# Substitutions in a nanobody directed at a DUF2187 domain-containing protein

Target, a DUF2187 domain-containing protein from Bacillales (possibly one domain of it): MTDTVKLSIGGTYIFAPDNPRKTKNRGRRCTILSFEFDQNTNQVEVRIVYHDTNRQTSVEISDLKPIDEAAD

Starting nanobody (VHH, 122 residues): DVQLVESGGGLVQPGGSLRLSCAASGFISSITTMGWFRQAPGKEREFIGAILLAKGIIFYAVSVKGRFTISRDNSKNTLYLQMNSLRPEDTAVYYCAALKRGPWLEENIDYWGQGTLVTVSS

In silico complex, binder last:
Amino acid sequence: MTDTVKLSIGGTYIFAPDNPRKTKNRGRRCTILSFEFDQNTNQVEVRIVYHDTNRQTSVEISDLKPIDEAAD
Amino acid sequence: DVQLVESGGGLVQPGGSLRLSCAASGFISSITTMGWFRQAPGKEREFIGAILLAKGIIFYAVSVKGRFTISRDNSKNTLYLQMNSLRPEDTAVYYCAALKRGPWLEENIDYWGQGTLVTVSS
Repeated sequence: MTDTVKLSIGGTYIFAPDNPRKTKNRGRRCTILSFEFDQNTNQVEVRIVYHDTNRQTSVEISDLKPIDEAAD
Repeated sequence: DVQLVESGGGLVQPGGSLRLSCAASGFISSITTMGWFRQAPGKEREFIGAILLAKGIIFYAVSVKGRFTISRDNSKNTLYLQMNSLRPEDTAVYYCAALKRGPWLEENIDYWGQGTLVTVSS
């Protein structure tokens, strides 16, 4: 029941933002490389690499969803 | 400045548990992130897990997910690493680390503790 946010460096995630205006890149698989708290914006940025292109970029932590292949 | 002191290391049998502590002192209000690294003999230092202090968000290395747990007390001056289901490959010197600003990367870490040895052997 406790909603502790736990993410894995080196783990695989899906870029799937809740914000419907963020349409680019939805559904792409990525790996988390690192993270940063930006005190000027009060936001957590997560550095990722997309698997299909090996491009690195930063996204908001809330834009990443775990791959739950064992669900069911 | 900031000082980090680890404790709790020791010898433990495979399958056992150990809890490491990291006491932080000094100008700790400057710290955004605290976490743990380890270095096994002959290997590069390896990220274990970290917590973003202001948000309470915890990141773990895939290799320890489900076995290790990071926590802190209410004072926020002490970081813990609870290690369960220990294996011989977890044998290493464990380091507490703290970061003022920027991405959590080994080369960016501003403060390191002295390290505490954990040996997992039958």

The site consists mostly of β-strands. On the target it takes in the N-terminal segment from Thr2 to Gly11, the stretch from Ser34 to Phe37, the nearby Gln39, Asn42, Val44 and Val46, and the helical residue Ile61. Residues are numbered sequentially along each chain, without an antibody numbering scheme.

All structures and binding effects described here are computed and would need confirming by experiment. The starting nanobody, which cannot be placed reliably on the target, is the first running best.

## 1. I57T/G102I

This variant replaces binder Ile57 in CDR2 with threonine and Gly102 in CDR3 with isoleucine; neither original residue has assignable contacts. The variant is predicted to bind less tightly than the running best. Its position on the target is also uncertain, so no contact explains the decline.

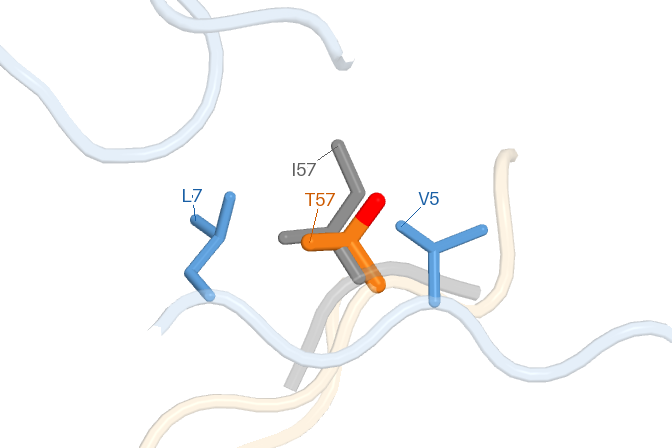
I57T near target Val5 and Leu7, with the old binder laid onto the new pose, the old side chain in gray, the new one in orange and target residues in blue. Only one of the repeated predictions is pictured each time, with dashes for its possible hydrogen bonds; the description keeps to bonds found in a majority of the models.

## 2. G102Q/P103Y

Binder Gly102 and Pro103, CDR3 neighbors with no defined partners, become glutamine and tyrosine. The resulting binder is a weaker predicted hit than the running best. No dependable binding mode emerges. Glycine and proline both shape loops, so the conformation of CDR3 may be disturbed.

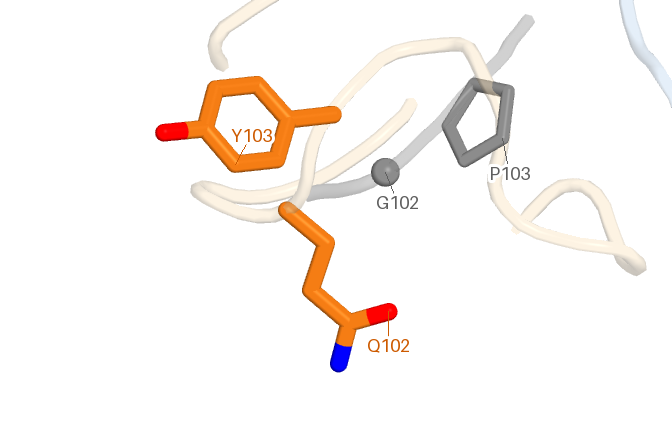
G102Q/P103Y, with the old binder laid onto the new pose and no target residue near enough to draw.

## 3. G56R

Arginine replaces binder Gly56 in CDR2, whose contacts are likewise undefined. With G56R, predicted binding improves greatly, and this variant becomes the running best.

The nanobody now has a well-defined placement. Its Arg56 lies against target Thr2 and Thr4 and forms a main-chain hydrogen bond with target Val5. Binder Ile58 continues the backbone pairing with target Val5 and Leu7. Replacing a flexible glycine probably steadies this strand-like arrangement, while the long side chain adds packing.

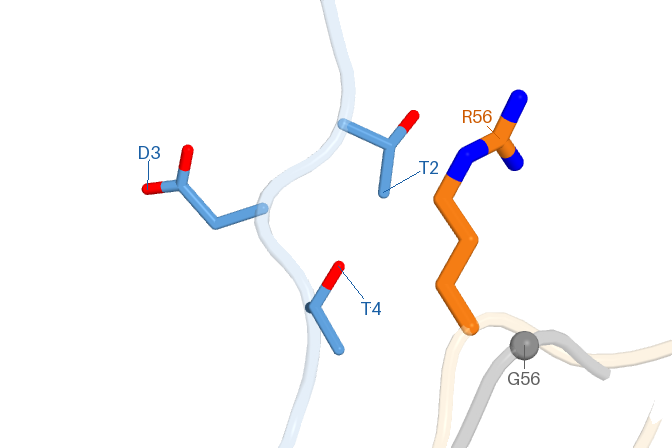
G56R beside target Thr2, Asp3 and Thr4.

## 4. I57M/F59V

In CDR2, methionine replaces Ile57, which touches target Ile61, and valine replaces Phe59, which rests on target Leu7, Ile9 and Phe35. The complex is predicted to be far less tight than that of the running best. The binder can no longer be positioned with confidence. Removing a large ring from a hydrophobic patch is a plausible cause, although this variant does not separate the two substitutions.

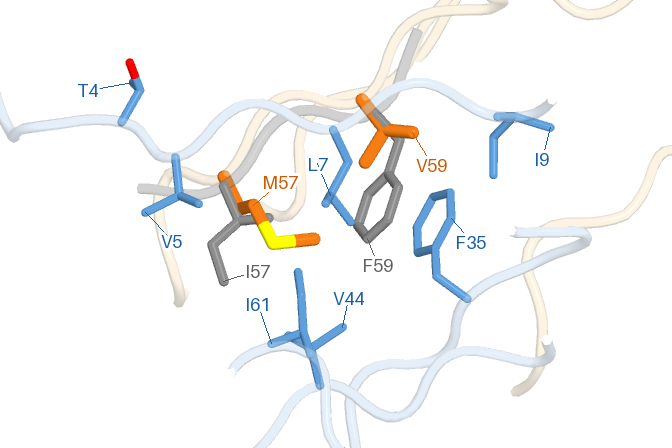
I57M/F59V among target residues including Leu7, Ile9, Phe35 and Ile61.

## 5. L105R

Binder Leu105 in CDR3, which only grazes target Ser34, becomes arginine. This binder is computed to be a comparable hit to the running best, and the substitution is not kept. Arg105 finds no consistent partner, while binder Val62 gains contact with target Gly11. Position 105 seems too peripheral for this exchange of a hydrophobic side chain for a charged one to matter.

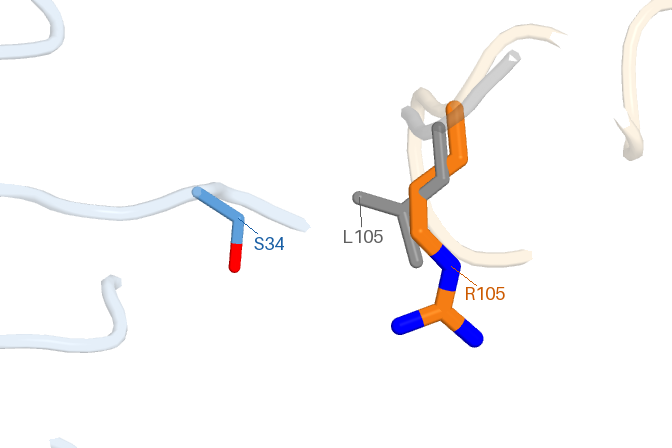
L105R near target Ser34.

## 6. I58K

Lysine replaces binder Ile58, the CDR2 residue that leans on target Thr4 and pairs its backbone with target Val5 and Leu7. Modelled binding suffers greatly.

Lys58 keeps the same contacts. Nearby, binder Arg56 loses its packing against target Thr4, and binder Ile57 gains contact with target Val5. These modest shifts do not fully explain so large a drop. Isoleucine is β-branched and favors extended backbones, so it may support the pairing better than flexible, charged lysine.

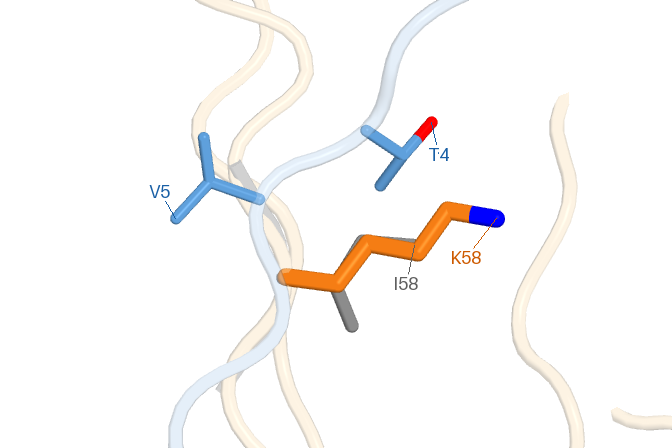
I58K beside target Thr4 and Val5.

## 7. R56Q/F59Y

Binder Arg56, in contact with target Thr2, Thr4 and Val5, becomes glutamine, and binder Phe59, against target Leu7, Ile9 and Phe35, becomes tyrosine. The variant is expected to bind much less tightly than the running best. Its orientation is unresolved. The added hydroxyl may be costly to bury among nonpolar side chains, but losing the arginine could also contribute.

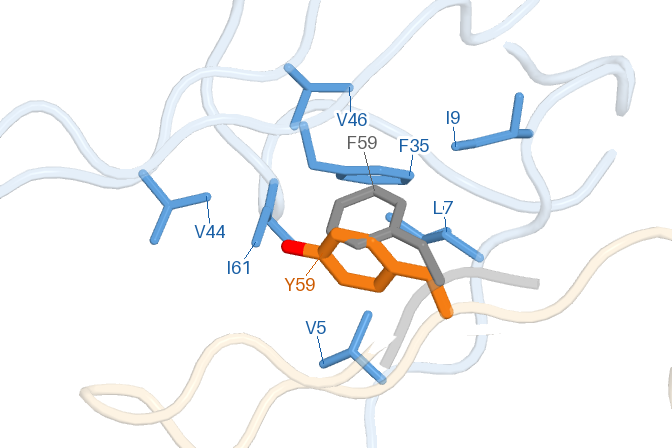
F59Y with surrounding target residues including Leu7, Ile9, Phe35, Val44 and Val46.

## 8. R56Y/I57Y

Tyrosines replace both binder Arg56, which lies along the target's N-terminal segment, and binder Ile57, which meets target Ile61. The doubly substituted binder is a weaker predicted hit than the running best.

Tyr56 retains the backbone bond to target Val5 but loses the packing against Thr2 and Thr4. Tyr57 reaches target Val5, Leu7, Val44 and Ile61, and binder Phe59 now also touches that isoleucine. The broader hydrophobic contact may fail to repay the loss at position 56, or the ring at 57 may itself fit poorly.

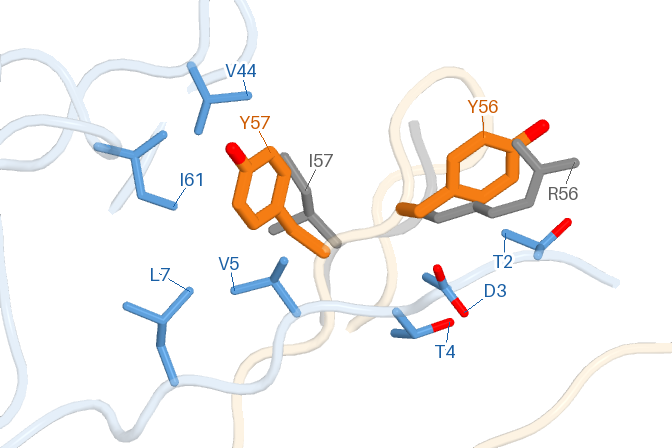
R56Y/I57Y with target Thr2 to Val5, Leu7, Val44 and Ile61.

## 9. R56Y/F59W

Tyrosine again replaces binder Arg56 beside target Thr2 and Thr4, while tryptophan replaces binder Phe59 on the target's Leu7, Ile9 and Phe35. With this pair, predicted binding suffers severely. No reliable arrangement of the complex remains. Since variant 8 keeps a defined placement with Tyr56, the bulky indole is the likelier cause, though it is not tested alone.

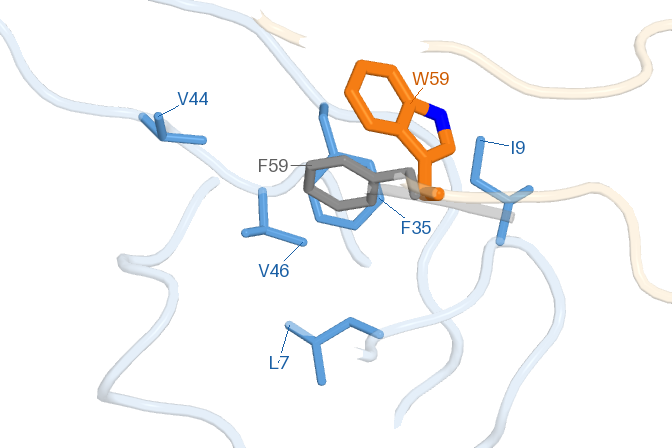
F59W against target Leu7, Ile9, Phe35, Val44 and Val46.

## 10. L52I/R56N

Binder Leu52 in CDR2, which contacts target Phe35, Phe37 and Val44, becomes isoleucine. Binder Arg56, next to target Thr2, Thr4 and Val5, becomes asparagine. The modelled complex is about as tight as that of the running best, which stays in place.

Ile52 keeps the partners of the leucine. Asn56 gives up target Thr2 but preserves the Thr4 packing and the Val5 backbone bond, and adds hydrogen bonds to target Thr4 and the Asp3 main chain. Binder Lys55 no longer packs against target Asn42. Gains and losses appear to cancel.

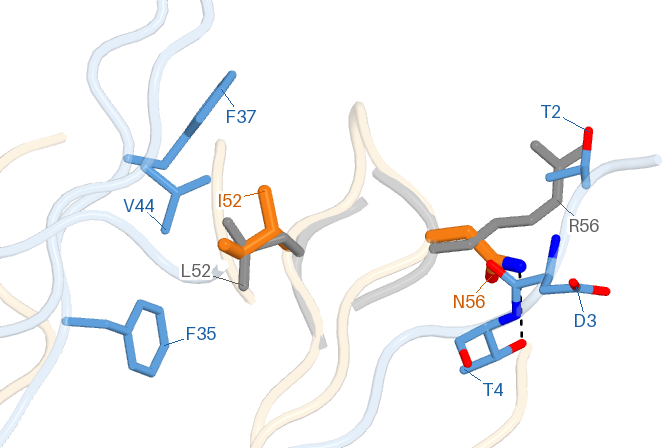
L52I/R56N with target Thr2, Asp3, Thr4, Phe35, Phe37 and Val44.

## 11. F59P

Proline takes the place of binder Phe59, whose ring sits against target Leu7, Ile9 and Phe35. The binder is predicted to be a far weaker hit than the running best. It has no trustworthy placement. Proline removes the aromatic ring and restricts the backbone next to the paired residue Ile58, and either effect could be responsible.

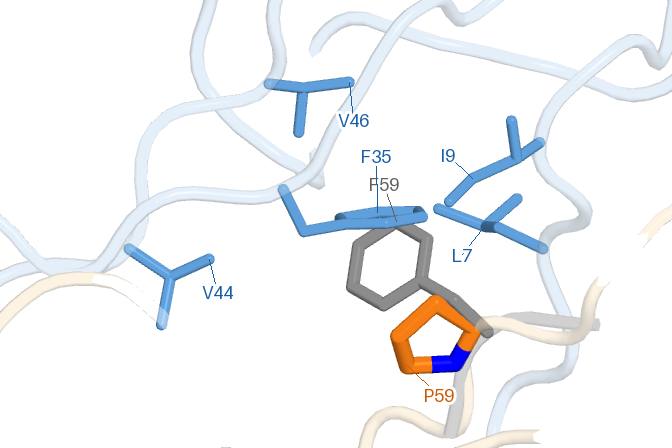
F59P facing target Leu7, Ile9, Phe35, Val44 and Val46.

## 12. R56N

Here the only change is to binder Arg56, which covers target Thr2 and Thr4 and bonds to the Val5 backbone. With asparagine in its place, computed binding suffers.

Asn56 touches and hydrogen-bonds to target Thr4, but the Thr2 contact and the Val5 bond are gone. A short polar side chain apparently does not make up for arginine. Comparison with variant 10 suggests that L52I compensates in that background.

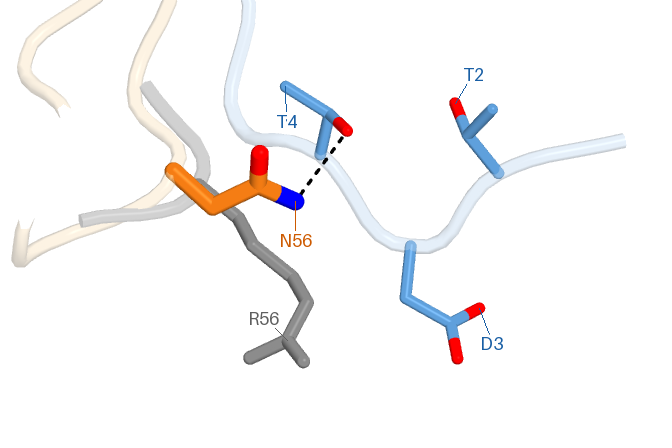
R56N next to target Thr2, Asp3 and Thr4.

## 13. F59V

Binder Phe59, the partner of target Leu7, Ile9 and Phe35, becomes valine with no accompanying substitution. The variant is predicted to bind far less tightly than the running best.

Val59 still reaches the same residues, while binder Ile57 gains target Val44 and binder Arg56 loses target Thr4. The smaller side chain probably fills the hydrophobic patch less completely, even with unchanged partners. This substitution could by itself account for a large decline like that of variant 4.

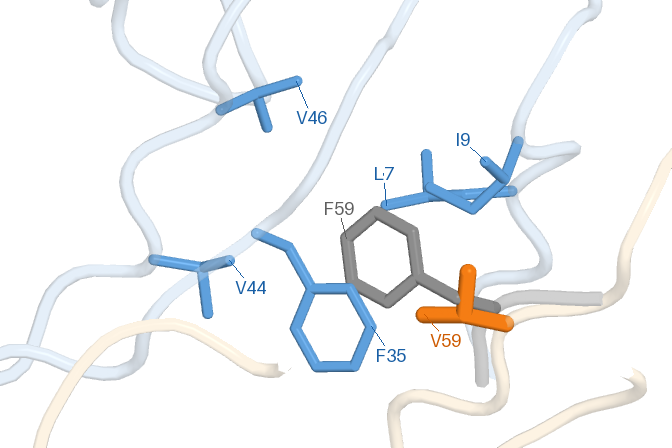
F59V amid target Leu7, Ile9, Phe35, Val44 and Val46.

## 14. I57V/W104F

Valine replaces binder Ile57, which contacts target Ile61. Phenylalanine replaces Trp104 in CDR3, which lies against target Phe35 and shares a backbone hydrogen bond with it. This binder is a stronger predicted hit and becomes the running best, carrying both substitutions forward with G56R.

Both smaller residues keep their predecessors' contacts. In the binder framework, Phe47 gains contact with target Phe35, and Val62 with target Gly11. Trimming the side chains may let the framework settle closer, but neither substitution can be credited individually.

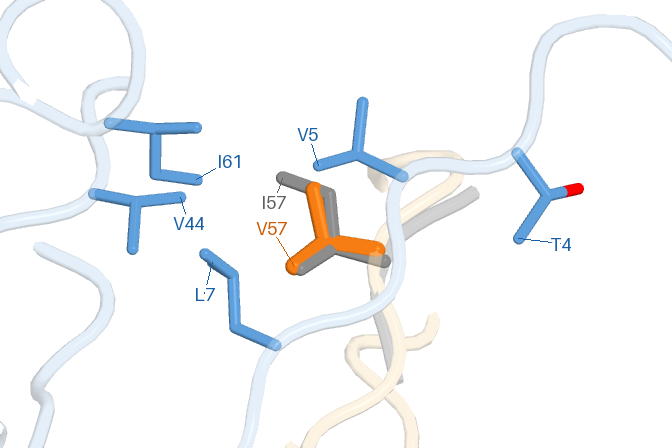
I57V with target Thr4, Val5, Leu7, Val44 and Ile61.

## 15. R56Y/I58V

Binder Arg56, which now packs against target Asp3 and Thr4, becomes tyrosine, and binder Ile58, also against Thr4, becomes valine. Under these substitutions, expected binding suffers greatly.

Both positions retain their backbone bonds and Val58 still meets target Thr4, but Tyr56 shifts to target Thr2. Farther away, binder Leu52 loses target Phe37 and binder Val62 loses target Gly11. This suggests a change in how the whole nanobody sits, to which either substitution may contribute.

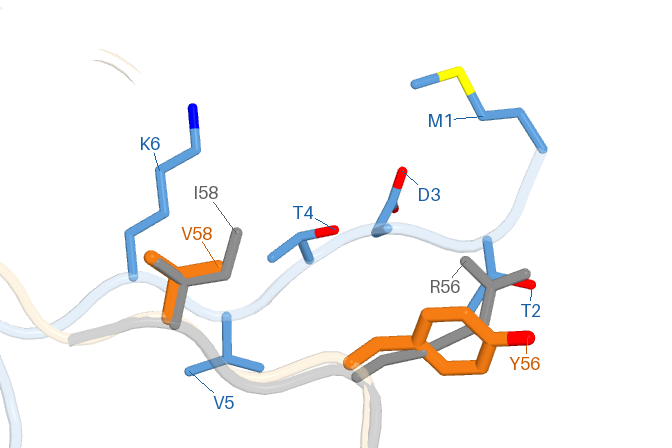
R56Y/I58V along target Met1 to Lys6.

## 16. R56E

Glutamate replaces binder Arg56, reversing the charge that lies against target Asp3 and Thr4. The complex is computed to be less tight than that of the running best. Glu56 keeps the backbone bond to target Val5 and hydrogen-bonds to Thr4, but lacks the packing of arginine. That loss, perhaps with repulsion from target Asp3, is the likely reason.

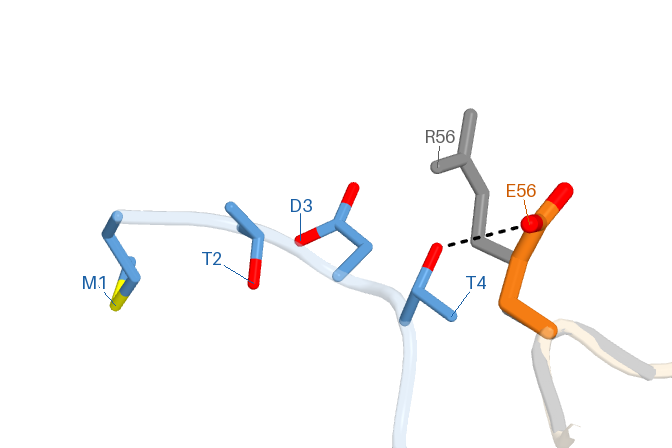
R56E near target Met1, Thr2, Asp3 and Thr4.

## 17. G102A

Alanine adds a methyl group at binder Gly102, a CDR3 residue in marginal contact with target Glu36. The binder is a weaker predicted hit than the running best.

Ala102 likewise only brushes Glu36. Elsewhere, binder Phe47, Phe59 and Val62 lose contact with target Phe35, Val46 and Gly11, respectively. Glycine may allow a loop shape that seats the rest of the interface. Variants 1 and 2 are consistent with this, although each carries a second substitution.

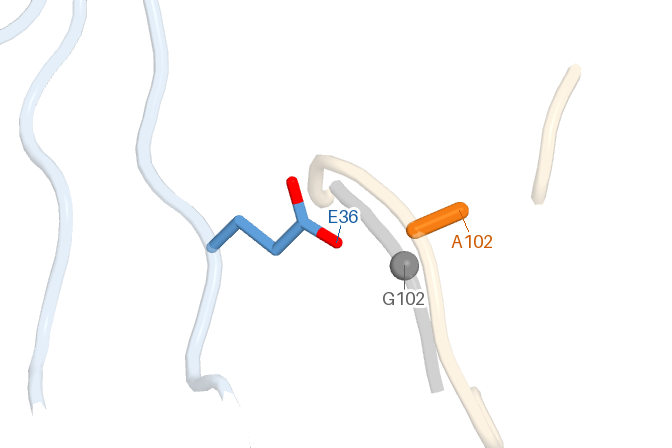
G102A beside target Glu36.

## Overall best design

The best design is variant 14, which differs from the start by G56R/I57V/W104F. It has a confidently modelled interface and is predicted to bind far better than the starting nanobody.

Final sequence: DVQLVESGGGLVQPGGSLRLSCAASGFISSITTMGWFRQAPGKEREFIGAILLAKRVIFYAVSVKGRFTISRDNSKNTLYLQMNSLRPEDTAVYYCAALKRGPFLEENIDYWGQGTLVTVSS

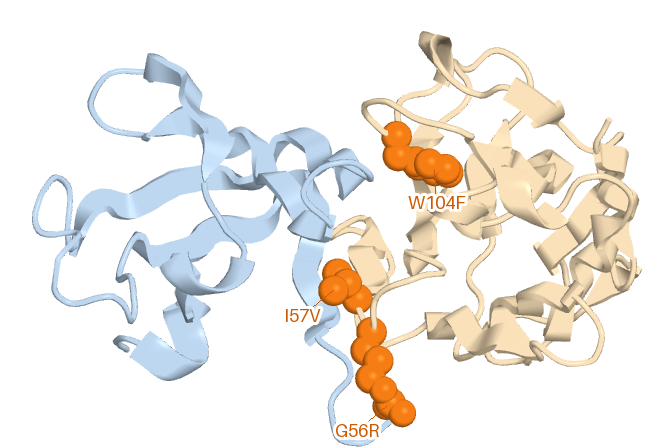
The whole final complex, with the target in pale blue, the binder in pale orange and the side chains that differ from the start as orange spheres.

## What the predictions favor

The predictions favor a binder that pairs its backbone with the target's N-terminal strand. Binder Arg56, Ile58, Tyr60 and Val62 together hydrogen-bond to the main chain of target Val5, Leu7 and Ile9. Arginine is the preferred residue tried at binder position 56, probably for its long reach and packing, and asparagine matches it only alongside L52I. Isoleucine is favored at position 58.

They also favor close coverage of the hydrophobic surface around target Phe35, which binder Thr33, Phe47, Ala50, Leu52, Phe59 and Phe104 all contact. Binder position 59 calls for phenylalanine, whose ring also meets target Leu7, Ile9, Val44 and Val46; every variant that replaces it fares far worse. The smaller hydrophobic pair of Val57 and Phe104 is preferred to isoleucine and tryptophan, while binder position 105 accepts either leucine or arginine.

The binder changes to avoid, on these predictions, are glycine or glutamate at 56, lysine at 58, loss of the phenylalanine at 59 and an added side chain at 102. Tyrosine at 56 appears only in unfavorable combinations. An extra hydrogen bond or a longer list of contacts does not by itself mean tighter predicted binding.